Designing a minibinder against a general stress protein

The target is a general stress protein from Bacteroidota.

Target sequence: MNSWKSVEEIEDFYTLLENSANKPQIIFKDSTTCGISAHAKYRLENGFEKIEGKADFNYLDLLTFRPISNLIAKELKVTHQSPQIIILKDKQVVYTSSHNAIDPAVIARHLS

Starting binder: NIFRRMSREFYRLLRDFERRGPRNLSRRQLDRYLSMAFSFHEGMEDYYYDNPGEFGDDDDLSRRAYRRIMRRIERFVFRIIALQ

All structures and binding effects here are computed predictions rather than measurements.

Round 1. Q: Which binds more strongly, the starting design (our first reference) or a variant with Y49E and F78Q? A: The reference is predicted to, by far. Its Tyr49 rests against target Leu63 and Arg66, and its Phe78 against target Gly35, Ile36 and His39. With polar side chains replacing both rings, the binder cannot be placed reliably. Lost aromatic packing is a plausible cause, though neither swap can be singled out.

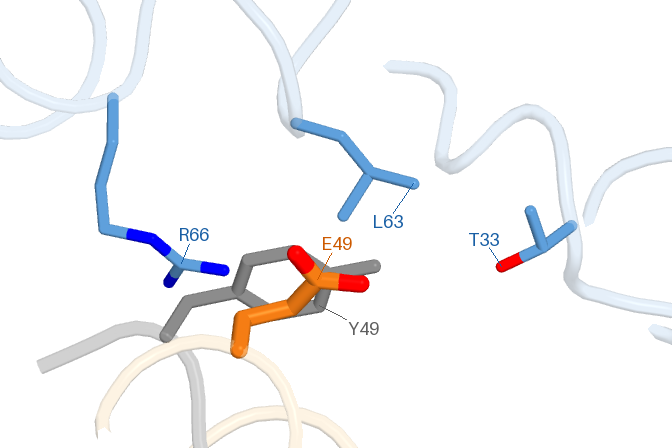
Y49E beside target Thr33, Leu63 and Arg66, with the old side chain gray, the new one orange and target residues blue. Dashes in these pictures mark polar contacts in a single prediction; the discussion ignores those that don't recur across predictions.

Round 2. Q: I'm worried F40L might wreck binding. Should I be? A: No, binding is predicted to improve, and this variant becomes the reference. Neither phenylalanine nor the smaller leucine at this site in the binder's helix 2 keeps contact with the target, so the contacts do not explain the gain.

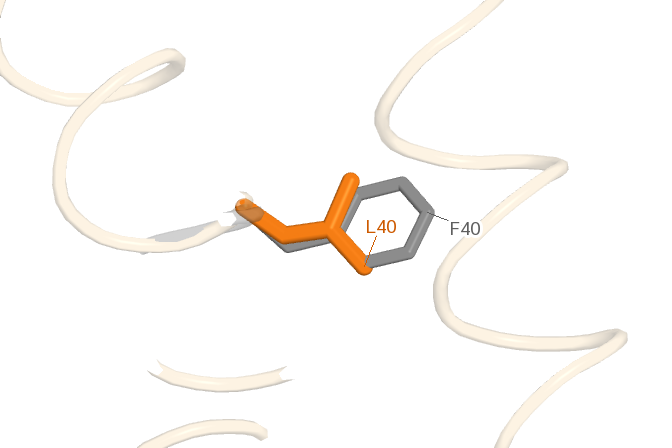
F40L, with no target residue near enough to draw.

Round 3. Q: May I ask whether Y49Q loosens the binder's hold? A: Yes, the modelled hold is weaker. Binder Gln49, in helix 2, still meets target Leu63 and Arg66, as tyrosine does. A broad ring probably covers the leucine and the arginine's long side chain better than a slim, polar amide can.

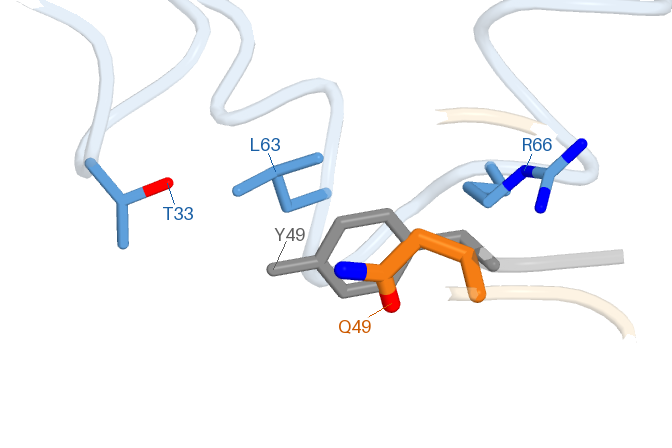
Y49Q near target Thr33, Leu63 and Arg66.

Round 4. Q: How does D50F with F78A rank against the reference? A: Far lower in predicted binding. The swaps remove binder Asp50's salt bridge to target Arg66 and, in helix 3, the ring that covers target Gly35, Ile36 and His39. No trustworthy bound arrangement emerges, and either loss could be responsible.

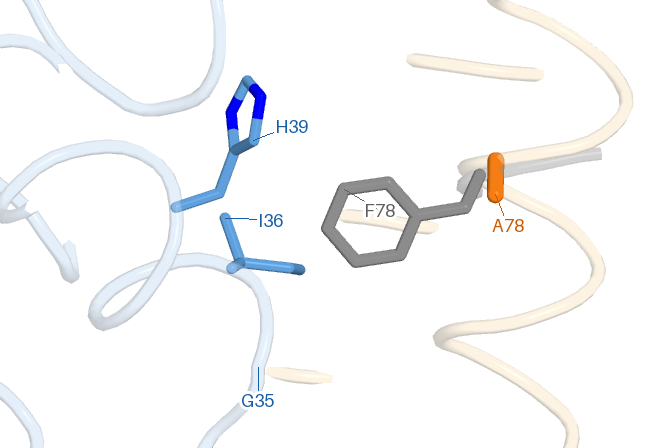
F78A facing target Gly35, Ile36 and His39.

Round 5. Q: Should I worry about D50N? A: Yes, binding is predicted to worsen. Asparagine keeps roughly the shape of binder Asp50 but lacks its charge, and the salt bridge from helix 2 to target Arg66 fades to a glancing contact. Binder Glu45 picks up a bridge to that arginine, apparently without making up the loss.

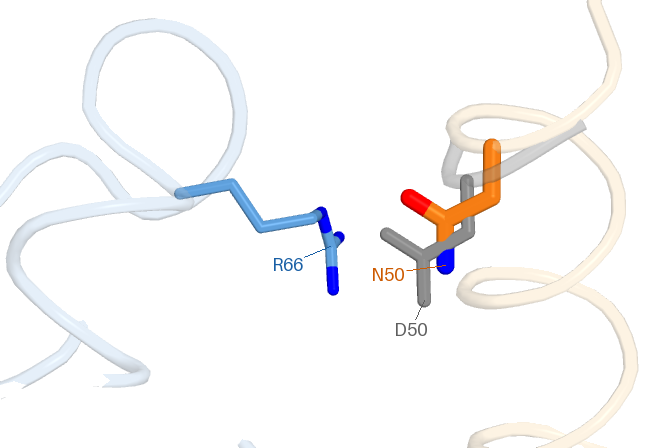
D50N next to target Arg66.

Round 6. Q: Do D59E and M70Q together reduce the hold on the target? A: No, the computed hold becomes firmer, and both swaps join F40L in the reference. Binder position 59 lies in a loop and position 70 in helix 3. Neither has a lasting target contact before or after, so the source of the benefit is unclear.

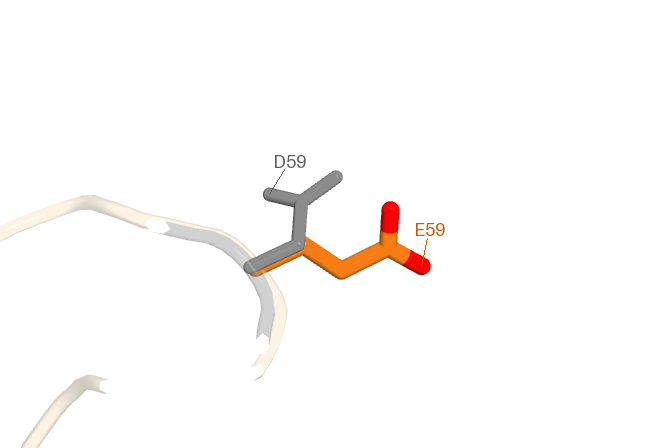
D59E, with no target residue within drawing range.

Round 7. Q: Which binds more strongly, the reference or a variant with E45Q and Y49E? A: The reference, by a wide predicted margin. Binder Glu45, in helix 2, hydrogen-bonds to target Ser31 and Ser82, while Gln45 keeps only the Ser31 bond. Binder Glu49 still touches target Leu63 and Arg66, but without a ring. Elsewhere, binder Glu42 trades its bond to target His99 for one to His80, and binder Glu74 leaves target Cys34. Both altered bonding and poorer packing may contribute.

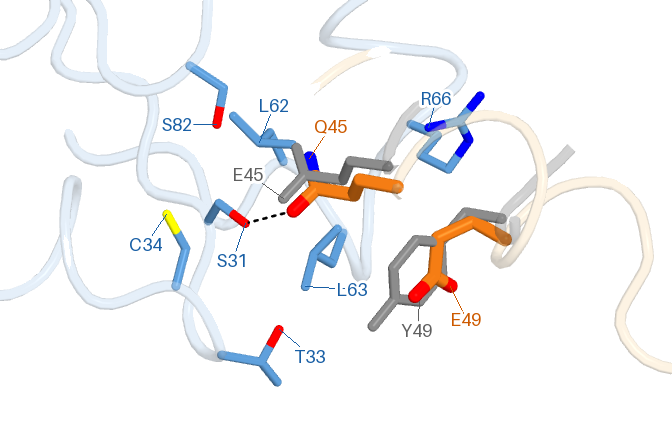
E45Q and Y49E among target Ser31, Leu63, Arg66 and Ser82.

Round 8. Q: Is there reason to fear that E42Y harms binding? A: Yes, predicted binding falls sharply. Binder Glu42, in helix 2, lies against target Gln81 and hydrogen-bonds to target His99 and the Ser82 backbone. Tyrosine retains only the Gln81 contact, suggesting that a bulky ring cannot stand in for a carboxylate at this polar site.

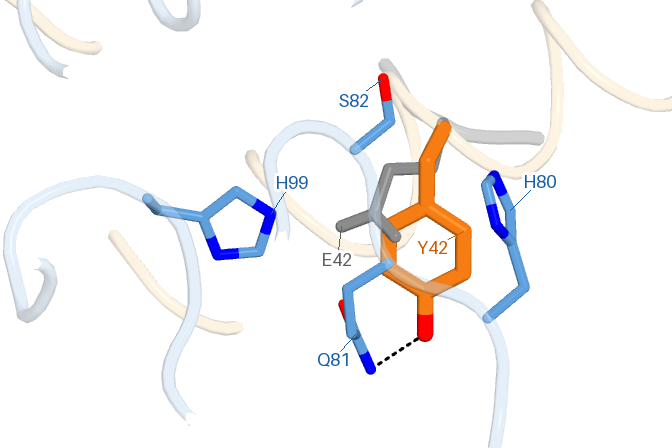
E42Y beside target His80, Gln81, Ser82 and His99.

Round 9. Q: Would you mind telling me whether E42D with R64A weakens the hold? A: The hold is predicted to tighten, and both swaps enter the reference. Binder Asp42 keeps glutamate's hydrogen bonds and now nestles against target Ser82 and His99 as well as Gln81, while binder His41 also reaches Ser82. The shorter acid may allow a closer fit. Binder position 64, in helix 3, has no persistent target contact either way, but a contribution from R64A cannot be excluded.

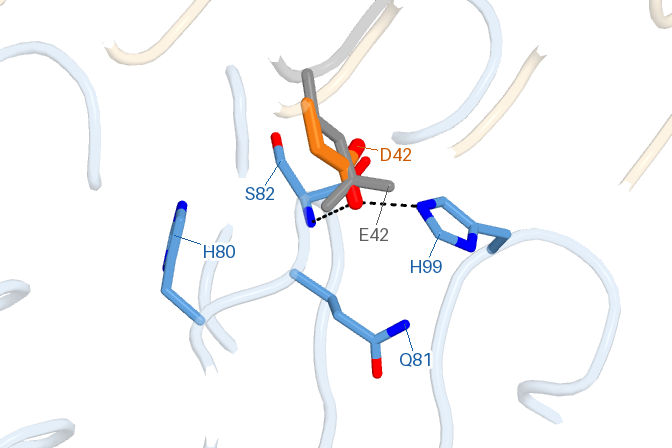
E42D with target His80, Gln81, Ser82 and His99.

Round 10. Q: Where does V77R with F78S stand against the reference? A: Far behind in modelled binding. In helix 3, binder Val77 and Phe78 both press on target Ile36, and the ring also meets target Gly35 and His39. The variant has no dependable docked position. A long cation and a small hydroxyl probably make poor partners for this largely nonpolar patch.

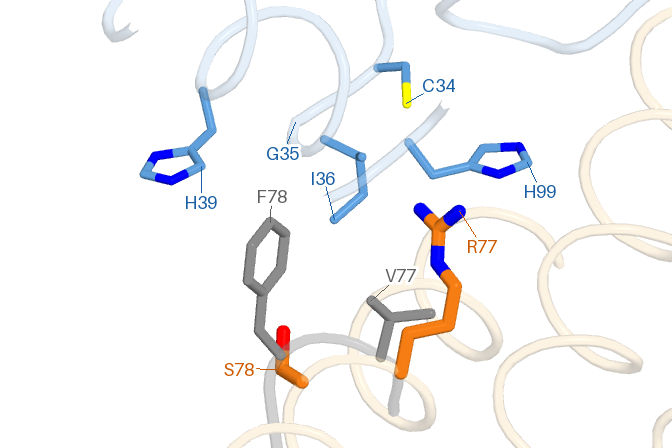
V77R and F78S opposite target Gly35, Ile36 and His39.

Round 11. Q: I'm uneasy about combining H41T and D42Q. Should I be? A: Yes, binding is expected to be much worse. Binder His41, in helix 2, sits against target Cys34, Ile36 and Ser82, whereas threonine only grazes Ile36. Binder Gln42 bonds to the target backbone at His80 and Ser82 but loses aspartate's link to His99. Either swap could account for the drop.

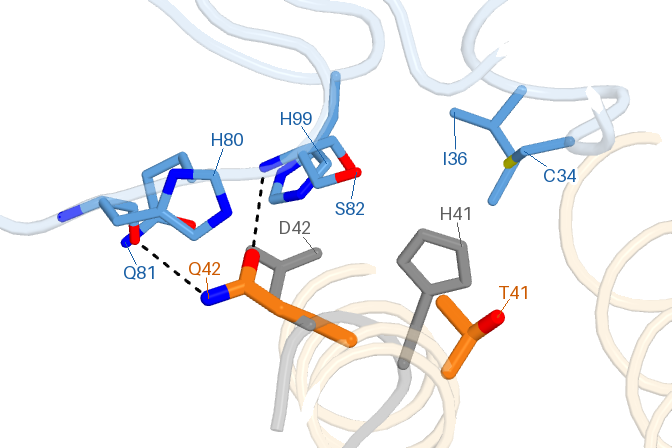
H41T and D42Q near target Cys34, Ile36, Ser82 and His99.

Round 12. Q: Might E45S with E74Q lessen the binder's grip? A: Yes, the predicted grip is greatly reduced. Binder Ser45 seems too short to reach glutamate's partners, target Ser31, Ser82 and Leu63, and binder His41 and Asp42 lose contacts too. In helix 3, binder Gln74 keeps the hydrogen bond to target Gly35's backbone but leans on Ile36 instead of Cys34. The visible losses cluster in helix 2, though the swaps are not tested separately.

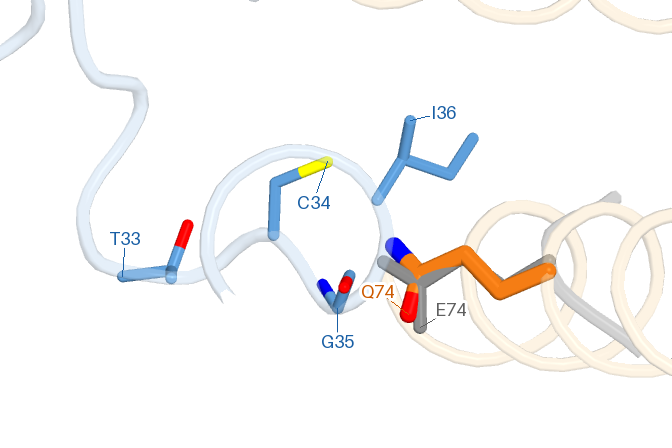
E74Q alongside target Cys34, Gly35 and Ile36.

Round 13. Q: Which is the stronger binder, the reference or a variant with S7V and F38Y? A: Neither; the predictions look equivalent, so the reference stays. Binder Tyr38, in helix 2, preserves phenylalanine's packing against target Ile36, His99 and Asn100 and adds a hydrogen bond to Asn100. Binder position 7, in helix 1, makes no regular target contact as serine or valine.

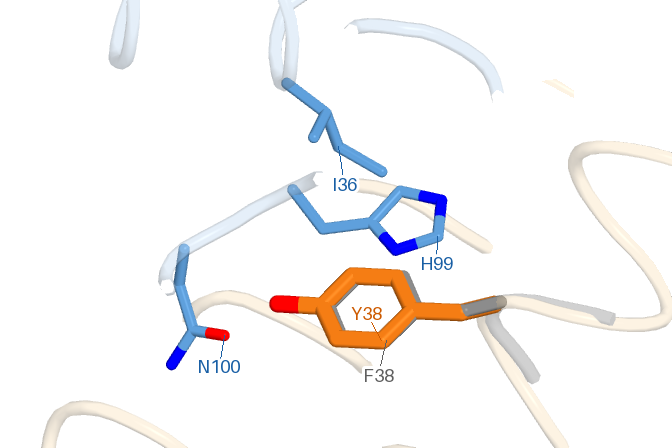
F38Y against target Ile36, His99 and Asn100.

Round 14. Q: Should I be concerned about L34N with E45K? A: Yes, computed binding is far poorer. Binder position 34, in helix 2, only brushes target Asn100 in either form. Binder Lys45 still hydrogen-bonds to target Ser31 and Ser82 but leaves Leu63, while binder His41 loses target Ser82 and binder Val77 loses target Ile36. Reversing the charge near target Arg66 may unsettle the fit, although L34N could also matter.

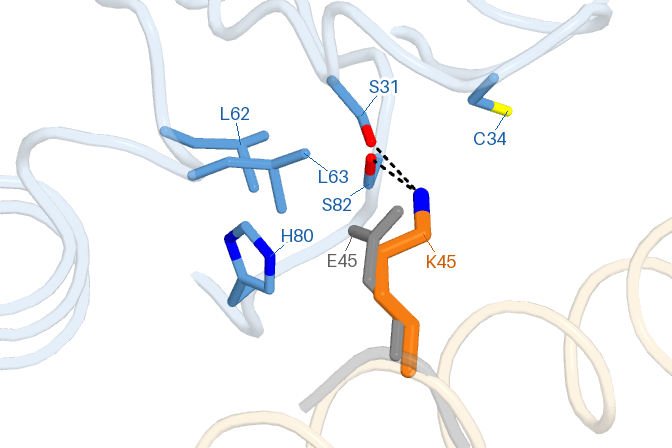
E45K near target Ser31, Leu63 and Ser82.

Round 15. Q: If I may ask, do H41F and D46S reduce the hold? A: Yes, the modelled hold is much weaker. Binder Phe41 keeps histidine's contacts with target Cys34 and Ile36 but not Ser82, and binder Asp42 stops packing against that serine too. In helix 2, binder Asp46's salt bridge to target Arg66 gives way to serine's faint contact with Arg66 and His80. Losing the polar ring, the charge or both may be to blame.

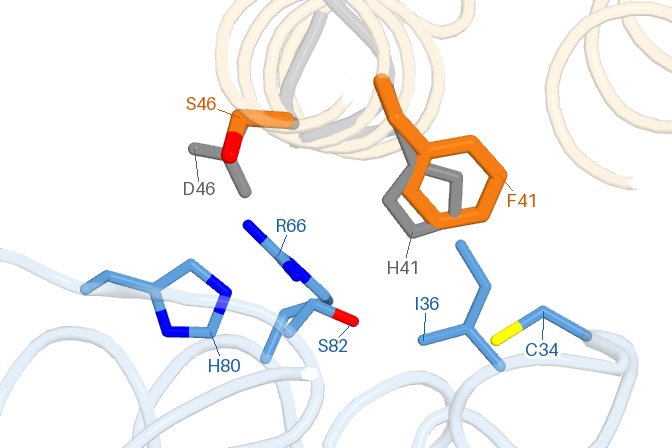
H41F and D46S with target Cys34, Ile36, Arg66 and Ser82.

Round 16. Q: How does E45R with I81L compare with the reference? A: The reference is predicted to bind far more strongly. Binder Arg45 touches target Leu63 but forfeits the hydrogen bonds to Ser31 and Ser82, and binder His41 and Asp42 lose some packing. Binder Leu81, in helix 3, meets target Asn100 as isoleucine does. The contacts point toward position 45 without proving it the cause.

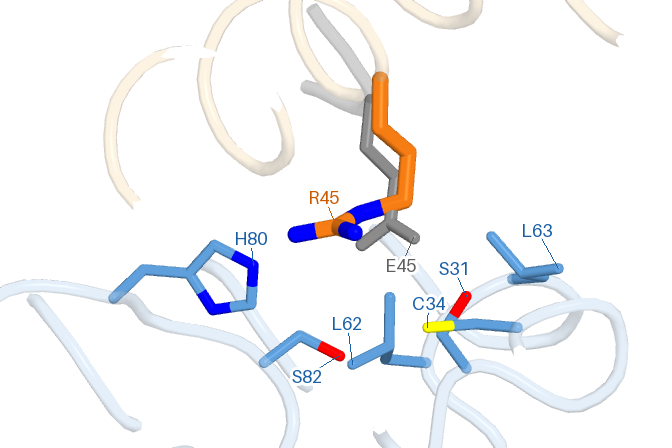
E45R beside target Ser31, Leu63 and Ser82.

Round 17. Q: I'm worried D42G with E74Q might spoil binding. Is that justified? A: Yes, a large loss is predicted. Lacking a side chain, binder Gly42 gives up aspartate's contacts with target Gln81, Ser82 and His99, and binder His41 slips off Ser82. Binder Gln74 again keeps its bond to target Gly35 while shifting from Cys34 to Ile36. E74Q is never tried alone, so its share is unknown.

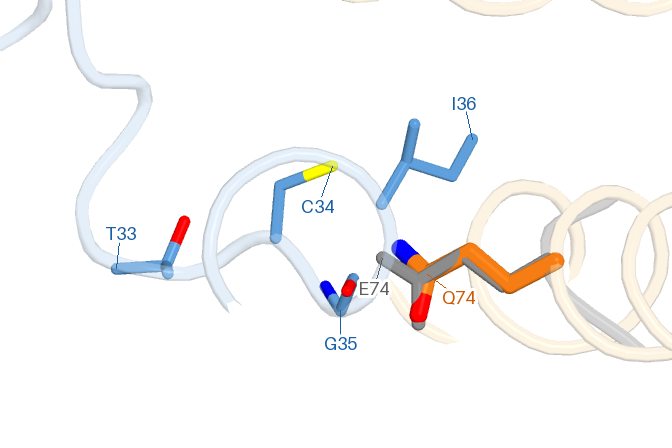
E74Q next to target Thr33, Cys34, Gly35 and Ile36.

Round 18. Q: Does F38Y on its own diminish the hold? A: No, the predicted hold is about the same, and the reference keeps Phe38. Both rings lie against target Ile36, His99 and Asn100. Tyrosine's extra hydrogen bond to Asn100 may only repay the cost of drawing its hydroxyl away from water.

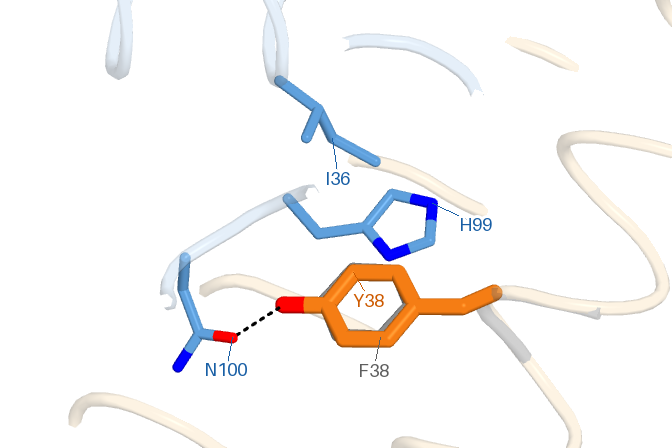
F38Y beside target Ile36, His99 and Asn100.

Round 19. Q: Which binds more strongly, the reference or a variant with H41F and D42R? A: The prediction heavily favors the reference. Binder Arg42 contacts target His80 and Gln81, abandoning aspartate's bonds to Ser82 and His99. Binder Phe41 misses target Ser82, and binder Phe38 comes away from target Ile36 and Asn100. A long cation may fit badly where a short acid sits, though H41F could share the blame.

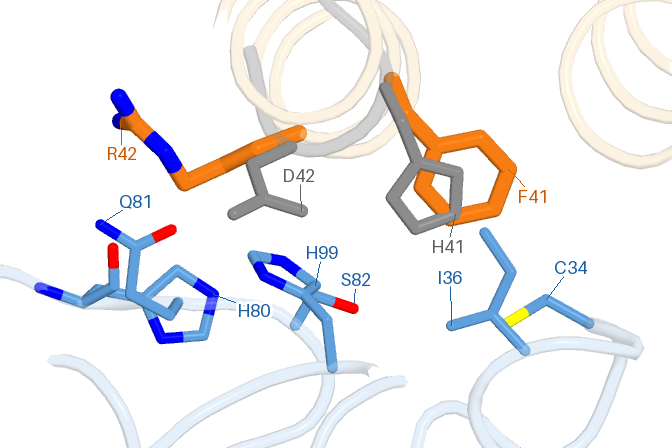
H41F and D42R among target Ile36, His80, Gln81, Ser82 and His99.

The best design is the reference from round 9. It carries F40L, E42D, D59E, R64A and M70Q, has a confidently modelled interface, and is predicted to bind far better than the start.

Final binder: NIFRRMSREFYRLLRDFERRGPRNLSRRQLDRYLSMAFSLHDGMEDYYYDNPGEFGDDEDLSRAAYRRIQRRIERFVFRIIALQ

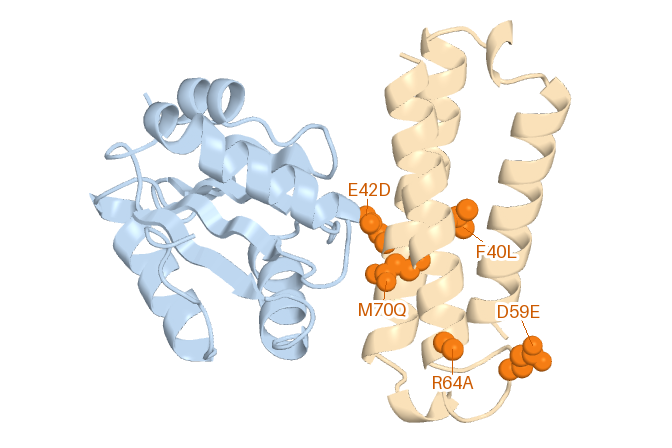
The final complex, with the target pale blue, the binder pale orange and side chains that differ from the start as orange spheres.

For this target, the predictions favor an acidic face on the binder's helix 2. Asp42 hydrogen-bonds to target His99 and the Ser82 backbone, Glu45 reaches target Ser31 and Ser82, and Asp46 and Asp50 pair with target Arg66. Rings complete that face: Tyr49 over target Leu63 and Arg66, His41 against target Cys34, Ile36 and Ser82, and either phenylalanine or tyrosine at 38. On helix 3, the favored design keeps nonpolar Val77 and Phe78 around target Ile36, with Glu74 at target Gly35 and Ile81 at target Asn100. Single swaps support the preferences at binder positions 38, 42, 49 and 50, while the rest are inferred from paired swaps.

The predictions argue against neutralizing or reversing the helix 2 acids, putting a bulky residue at 42, or replacing the rings at 49 and 78 with small or polar side chains. They also reward some changes outside the contact surface, such as leucine at binder position 40, for reasons the contacts do not reveal.